Shaping a Minibinder for a Bacterial Metallopeptidase

A helical glutamate, ringed by arginines from the starting binder, is the most distinctive residue of this site. It belongs to a metallopeptidase family protein from the Terrabacteria group, the target of a 67-residue minibinder. All structures and effects on binding described here are computed rather than measured.

Target sequence: MIDVSDDDFEELVDRGLRLIPRQLLDALDNVAIVVEDHNDEDPSILGLYHGVALTERSVEWPTFLPDKISIYKDALCRYCSTHDQLVEEVAVTVVHEIGHHFGIDDARLHELGWG

Starting binder: QEEEEEIEIGFVMEGPNMRLVRIRYRRGKRPWQRFWLIVPKGASARAAFRALLKDEDEKLRLAEHHQ

Computed backbone of the complex, before any changes:
Amino acid sequence: MIDVSDDDFEELVDRGLRLIPRQLLDALDNVAIVVEDHNDEDPSILGLYHGVALTERSVEWPTFLPDKISIYKDALCRYCSTHDQLVEEVAVTVVHEIGHHFGIDDARLHELGWG
Amino acid sequence: QEEEEEIEIGFVMEGPNMRLVRIRYRRGKRPWQRFWLIVPKGASARAAFRALLKDEDEKLRLAEHHQ
């Protein structure tokens, strides 16, 4: 468990996100990453990908609304023991959610520079 | 009644066609909220954030009403 200020946490998240393969960003059109305190249904999860509701589709409208990846500050701070571990865990959490949502397996992630 | 909005946009990294930017947002004396957006390099990061902000503003309004 670590205790960090909001500014320090932001910097650790920045560092973690810089570990994501740059070519993987091309797969993530219009996505937002958001810090939340915790997930109410399961406070132990580190992140979660949220998609756009399909019942609101129009041909042009969904392309302007970002999908959301939540990362959970309380869970990350409880899980990690050092700042360096938190930096790595942010990257692992975000890449893991991307892979599960878009169906990008480990071999493809490796081709993009992850691993 | 009306609160000042503060929006700070920072660069984090750039891929071949997309970029990742950091946004700090605060209204009045509230704590900073932090967002990271992945947007096309030709698209306005500010416009993409304003679309997200409309949705977040509604959530914040409801949360304030809750307590």

That glutamate is target E10, and binder R22, R24 and R34 form salt bridges with it. The binder's third strand pairs with a target strand at V31 and I33. Each design makes one or more swaps in the current lead, which at first is the starting binder.

Design 1. With R to A at position 34 installed, the binder is predicted to prove about equivalent. On the third strand, R34 forms salt bridges with target D7 and E10. Alanine gives these up, but its backbone bonds to target V35, and binder R24 picks up target D7, which may compensate. The swap is not kept.

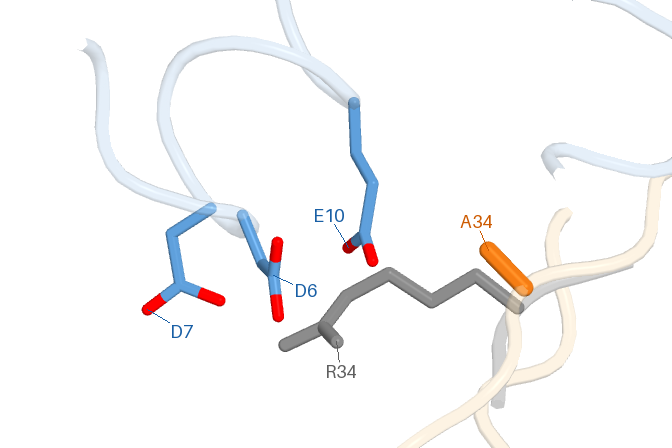
R to A at position 34, with the old side chain gray, the new one orange, and target D6, D7 and E10 blue. In every panel, a dashed line is a polar contact in that particular model; some don't hold up in repeat predictions, and the text doesn't count them.

Design 2. After R to Y at position 22, predicted engagement with the target remains about steady. This second-strand arginine pairs with target E10 and D14, whereas tyrosine only grazes E10. These salt bridges also appear dispensable, and the current lead stands.

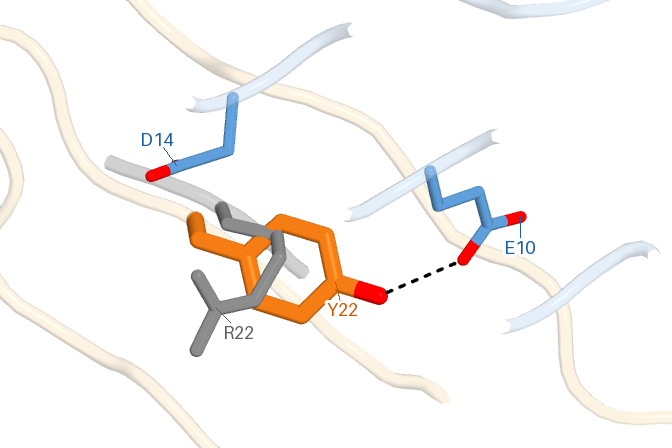
R to Y at position 22, beside target E10 and D14.

Design 3. Taken together, V to Q at position 12, E to Q at 14, R to K at 22 and W to L at 36 are expected to make binding far less tight. The binder cannot be placed reliably, so its new contacts are unknown. Losing W36, which lies against target V13 and L17 and hydrogen bonds to D14, is a plausible but unisolated cause. All are discarded.

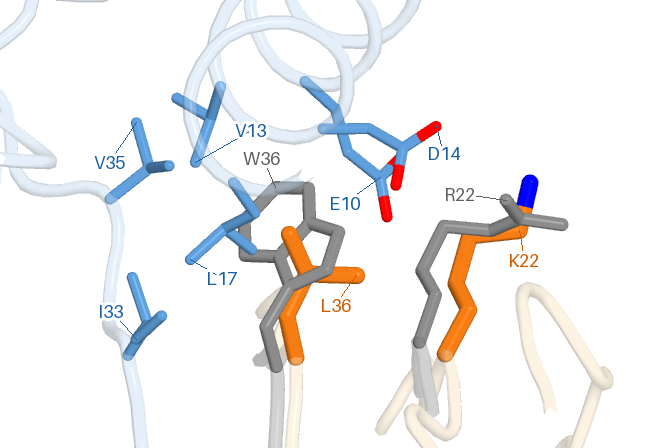
W to L at position 36 and R to K at 22, near target E10, V13, D14 and L17.

Design 4. With R to E at position 34 installed, the binder is predicted to prove far inferior, and the swap is dropped. No dependable bound arrangement emerges. Since alanine is tolerated here, the likely problem is repulsion between the new carboxylate and target D6, D7 and E10.

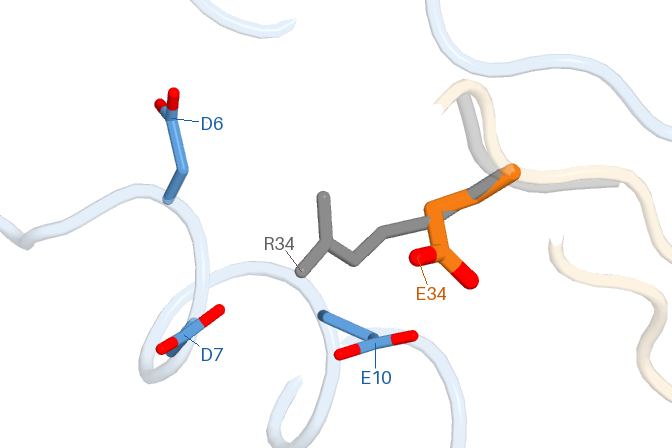
R to E at position 34, beside target D6, D7 and E10.

Design 5. After R to E at position 22, modelled engagement fades sharply, and this swap is also dropped. The complex is again uncertain, but glutamate would face target E10 and D14. This acidic helix seems to forgive a lost positive charge much more readily than a reversed one.

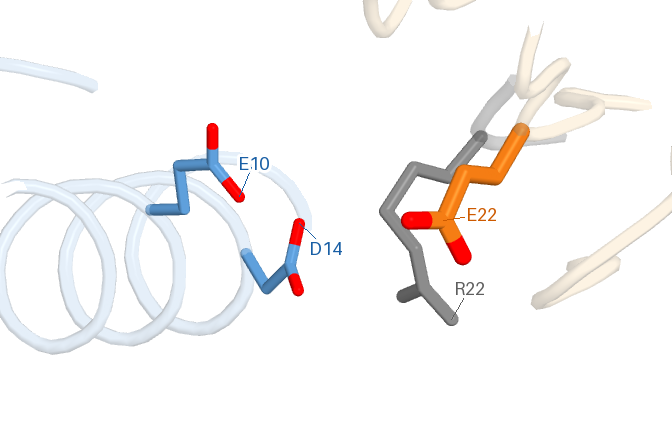
R to E at position 22, beside target E10 and D14.

Design 6. Together, P to K at position 16, M to F at 18, A to S at 48 and D to Y at 55 may well tighten binding, as modelled. In the binder's loop, K16 trades proline's packing for a backbone hydrogen bond to target D26. On the second strand, F18 retains methionine's contact with target L25 and D26 and exchanges D29 for target R22. On the binder's helix, two previously idle positions engage: S48 hydrogen bonds to target N30 and the F64 backbone, while Y55 lies against target V52, W61 and L65 and bonds to target E56. No single swap can be credited, and all four enter the current lead.

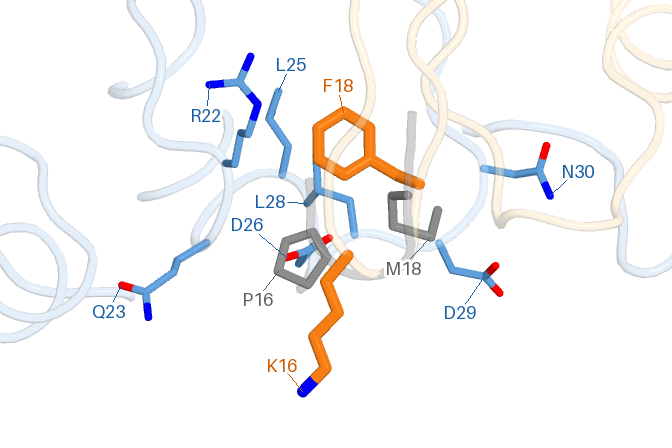
M to F at position 18 and P to K at 16, near target R22, Q23, L25, D26 and D29.

Design 7. With F to E at position 18, L to M at 52, Y to E at 55 and E to D at 58 installed, the binder is predicted to prove inferior. E18 replaces aromatic packing with a like charge beside target D26. On the binder's helix, M52 scarcely reaches target P66, and positions 55 and 58 release target W61. Any of these may contribute, and none is kept.

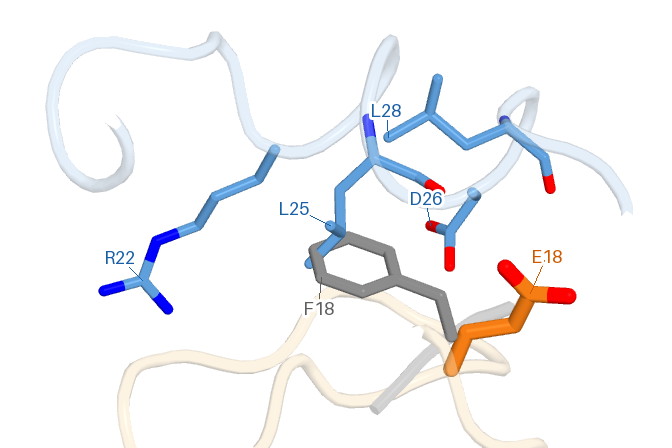
F to E at position 18, near target R22, L25, D26 and L28.

Design 8. After I to M at position 9, predicted engagement intensifies. Neither side chain at this first-strand position touches the target consistently, so the contacts do not explain the gain. M9 joins the current lead.

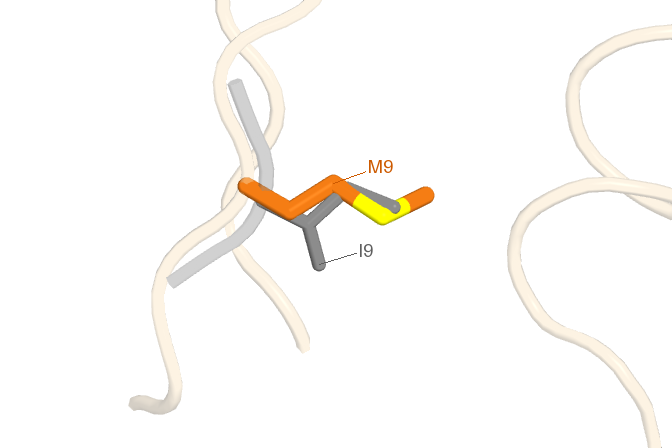
I to M at position 9, with no target residue near enough to draw.

Design 9. Taken alone, K to E at position 54 is expected to leave binding about as tight. Both side chains rest against target W61 from the binder's helix, perhaps through their methylene groups, which would make the terminal charge unimportant. K54 stays.

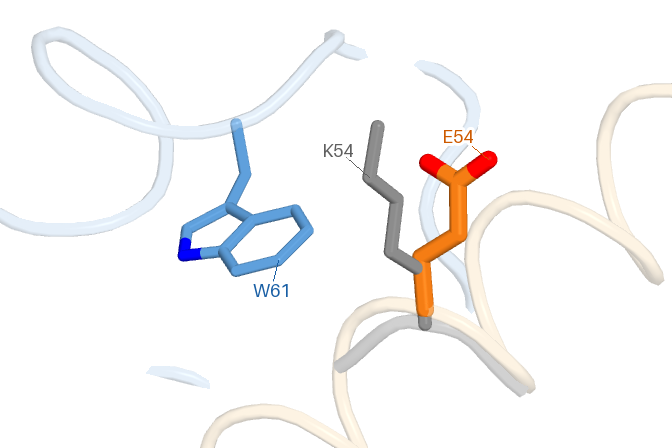
K to E at position 54, beside target W61.

Design 10. With W to Y at position 36 installed, the binder is predicted to prove inferior. Tyrosine preserves packing with target V13, L17 and V35, the hydrogen bond to D14 and backbone pairing with I33. With contacts so similar, one inference is that the larger indole fills the space between the target's helix and strand better. W36 stays.

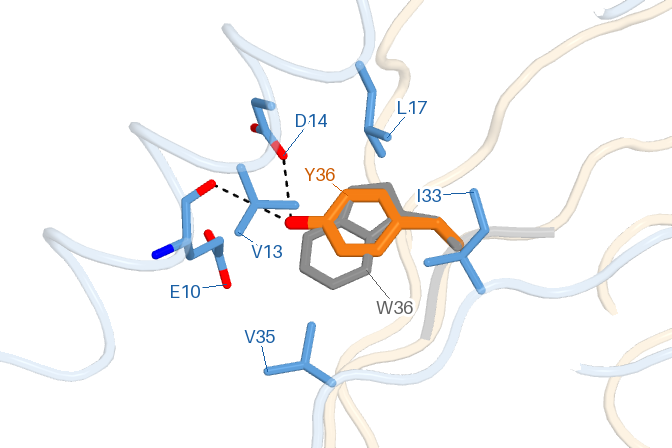
W to Y at position 36, among target V13, D14, L17, I33 and V35.

Design 11. After F to N at position 18, modelled engagement fades. Asparagine hydrogen bonds to the backbone of target L25 and L28 but loses the ring's contact with target R22. Polar groups must shed water to make such bonds, which may leave too little gain to replace nonpolar packing. F18 stays.

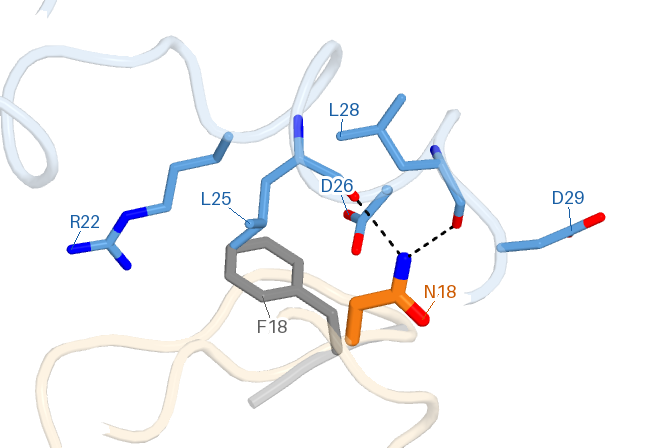
F to N at position 18, near target R22, L25, D26 and L28.

Design 12. Taken alone, the variant with V to L at position 12 is expected to bind about as tightly as the current lead. This first-strand residue keeps its packing and backbone bond with target R18, and leucine also reaches target D14, without evident benefit. V12 stays.

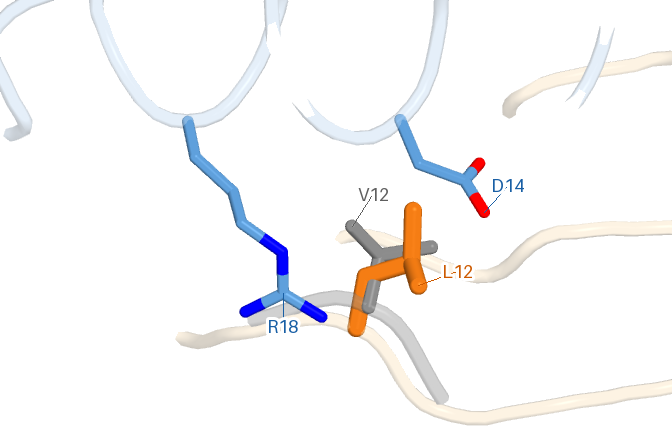
V to L at position 12, beside target D14 and R18.

Design 13. With F to H at position 18, L to I at 20, W to I at 36 and A to I at 47 installed, the binder is predicted to prove far inferior. I36 holds the strand pairing but loses target E10, V13, D14 and V35. I20 only brushes target L17, H18 loses target R22, and I47 still meets target F64. Thinner packing along the target's helix is a likely cause, though blame cannot be apportioned. The set is rejected.

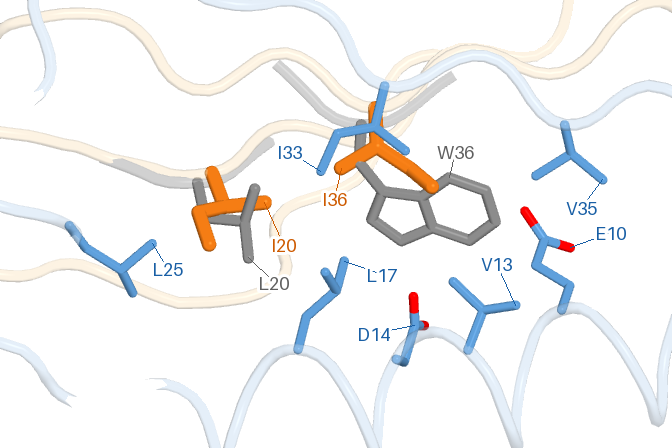
W to I at position 36 and L to I at 20, near target V13, D14, L17, L25 and I33.

Design 14. After I to H at position 38, predicted engagement fades greatly. In the current lead, this third-strand isoleucine's only steady contact is backbone pairing with target V31. Histidine keeps that, adds packing with target L25, L28, D29 and V31, and bonds to the L25 backbone, but binder S48 loses target F64 and P66. A polar ring in this largely nonpolar corner may displace the binder. I38 stays.

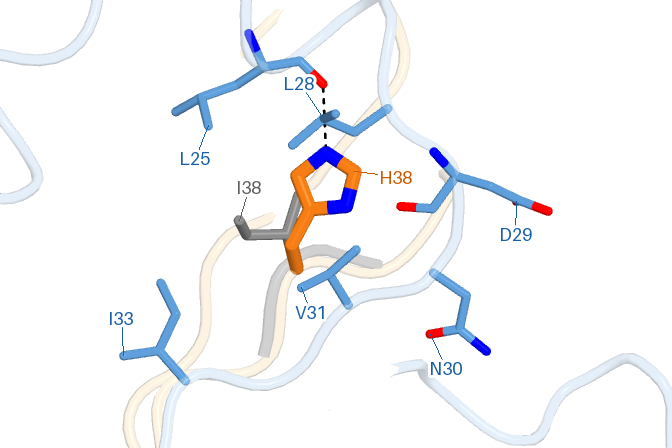
I to H at position 38, among target L25, L28, D29 and V31.

Design 15. Together, K to P at position 16, Q to R at 33, K to E at 54 and Y to D at 55 are expected to leave binding about as tight. P16 rests on target D26, R33 skims target V34, E54 leaves target W61, and D55 keeps only target L65 of tyrosine's partners. Positions 16 and 55 revert here without clear cost, hinting that F18 or S48 matters more in design 6, although the accompanying swaps cloud the comparison. The current lead stands.

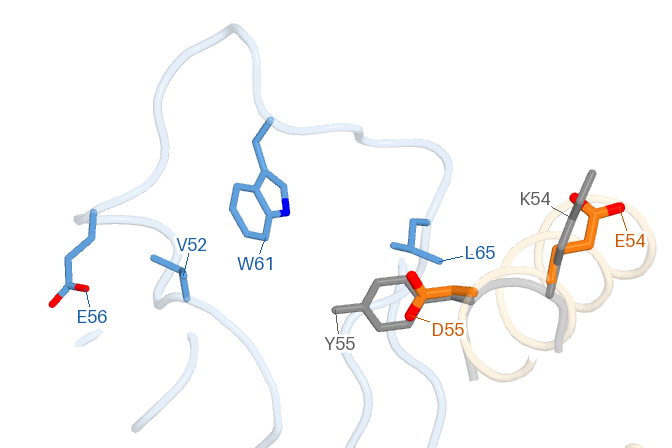
Y to D at position 55 and K to E at 54, near target V52, E56, W61 and L65.

Design 16. With V to T at position 12, F to M at 35, W to L at 36 and P to R at 40 installed, the binder is predicted to prove inferior. T12 loses packing with target R18, and L36 loses target E10, V35 and the hydrogen bond to D14. M35 still covers target V34, while R40 adds bonds to the backbone of target D26 and L28. The result fits a preference for W36 without isolating it, and nothing is carried forward.

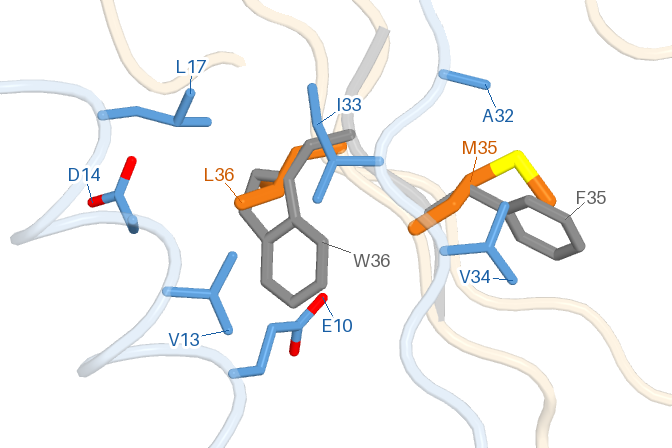
W to L at position 36 and F to M at 35, near target V13, D14, L17 and V34.

Design 17. After I to Y at position 38, modelled engagement fades. Tyrosine keeps the pairing with target V31 and adds packing with L25 and I33, yet binder S48 again loses target P66. As with histidine, a ring may gain local contact at the expense of fit elsewhere. I38 stays.

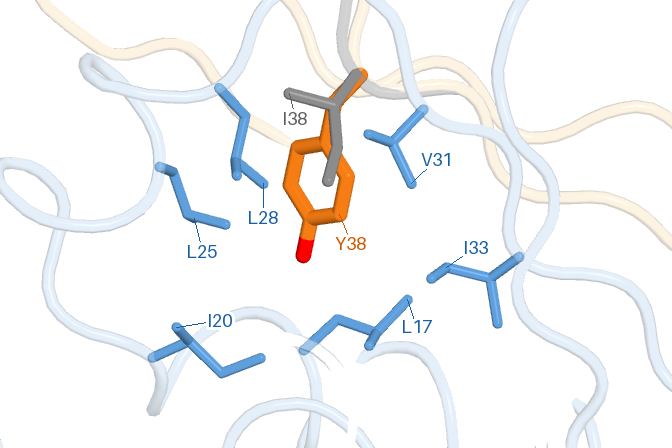
I to Y at position 38, among target L25, L28, V31 and I33.

The best binder overall is design 8, predicted to bind far better than the start. It carries I to M at position 9, P to K at 16, M to F at 18, A to S at 48 and D to Y at 55.

Final binder: QEEEEEIEMGFVMEGKNFRLVRIRYRRGKRPWQRFWLIVPKGASARASFRALLKYEDEKLRLAEHHQ

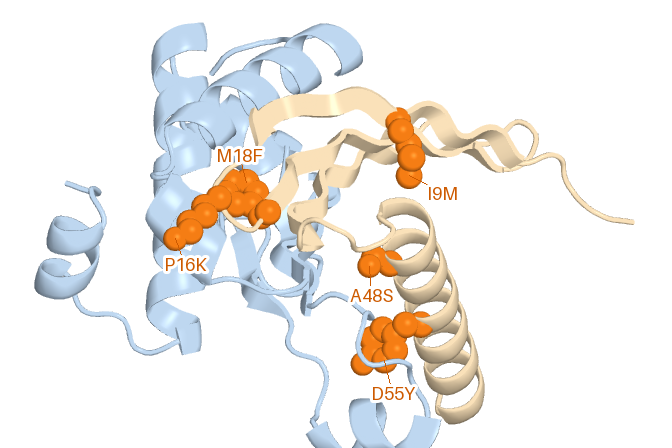
The final complex, with the target pale blue, the binder pale orange and side chains that differ from the start as orange spheres.

The predictions favor a binder whose third strand pairs with the target's strand, with tryptophan at 36 reaching the adjacent helix and isoleucine at 38. They favor a nonpolar ring at 18 against target L25 and, for unexplained reasons, methionine at 9. Binder S48 and Y55 extend the interface to the target's loop around F64, though neither is shown to help alone, and positions 12, 16, 54 and 55 appear tolerant. Arginine suits binder positions 22 and 34, and either one can give way to the neutral residue tried there. The things to avoid are negative charge at those two positions, smaller side chains at 36, polar or acidic ones at 18, and polar rings at 38.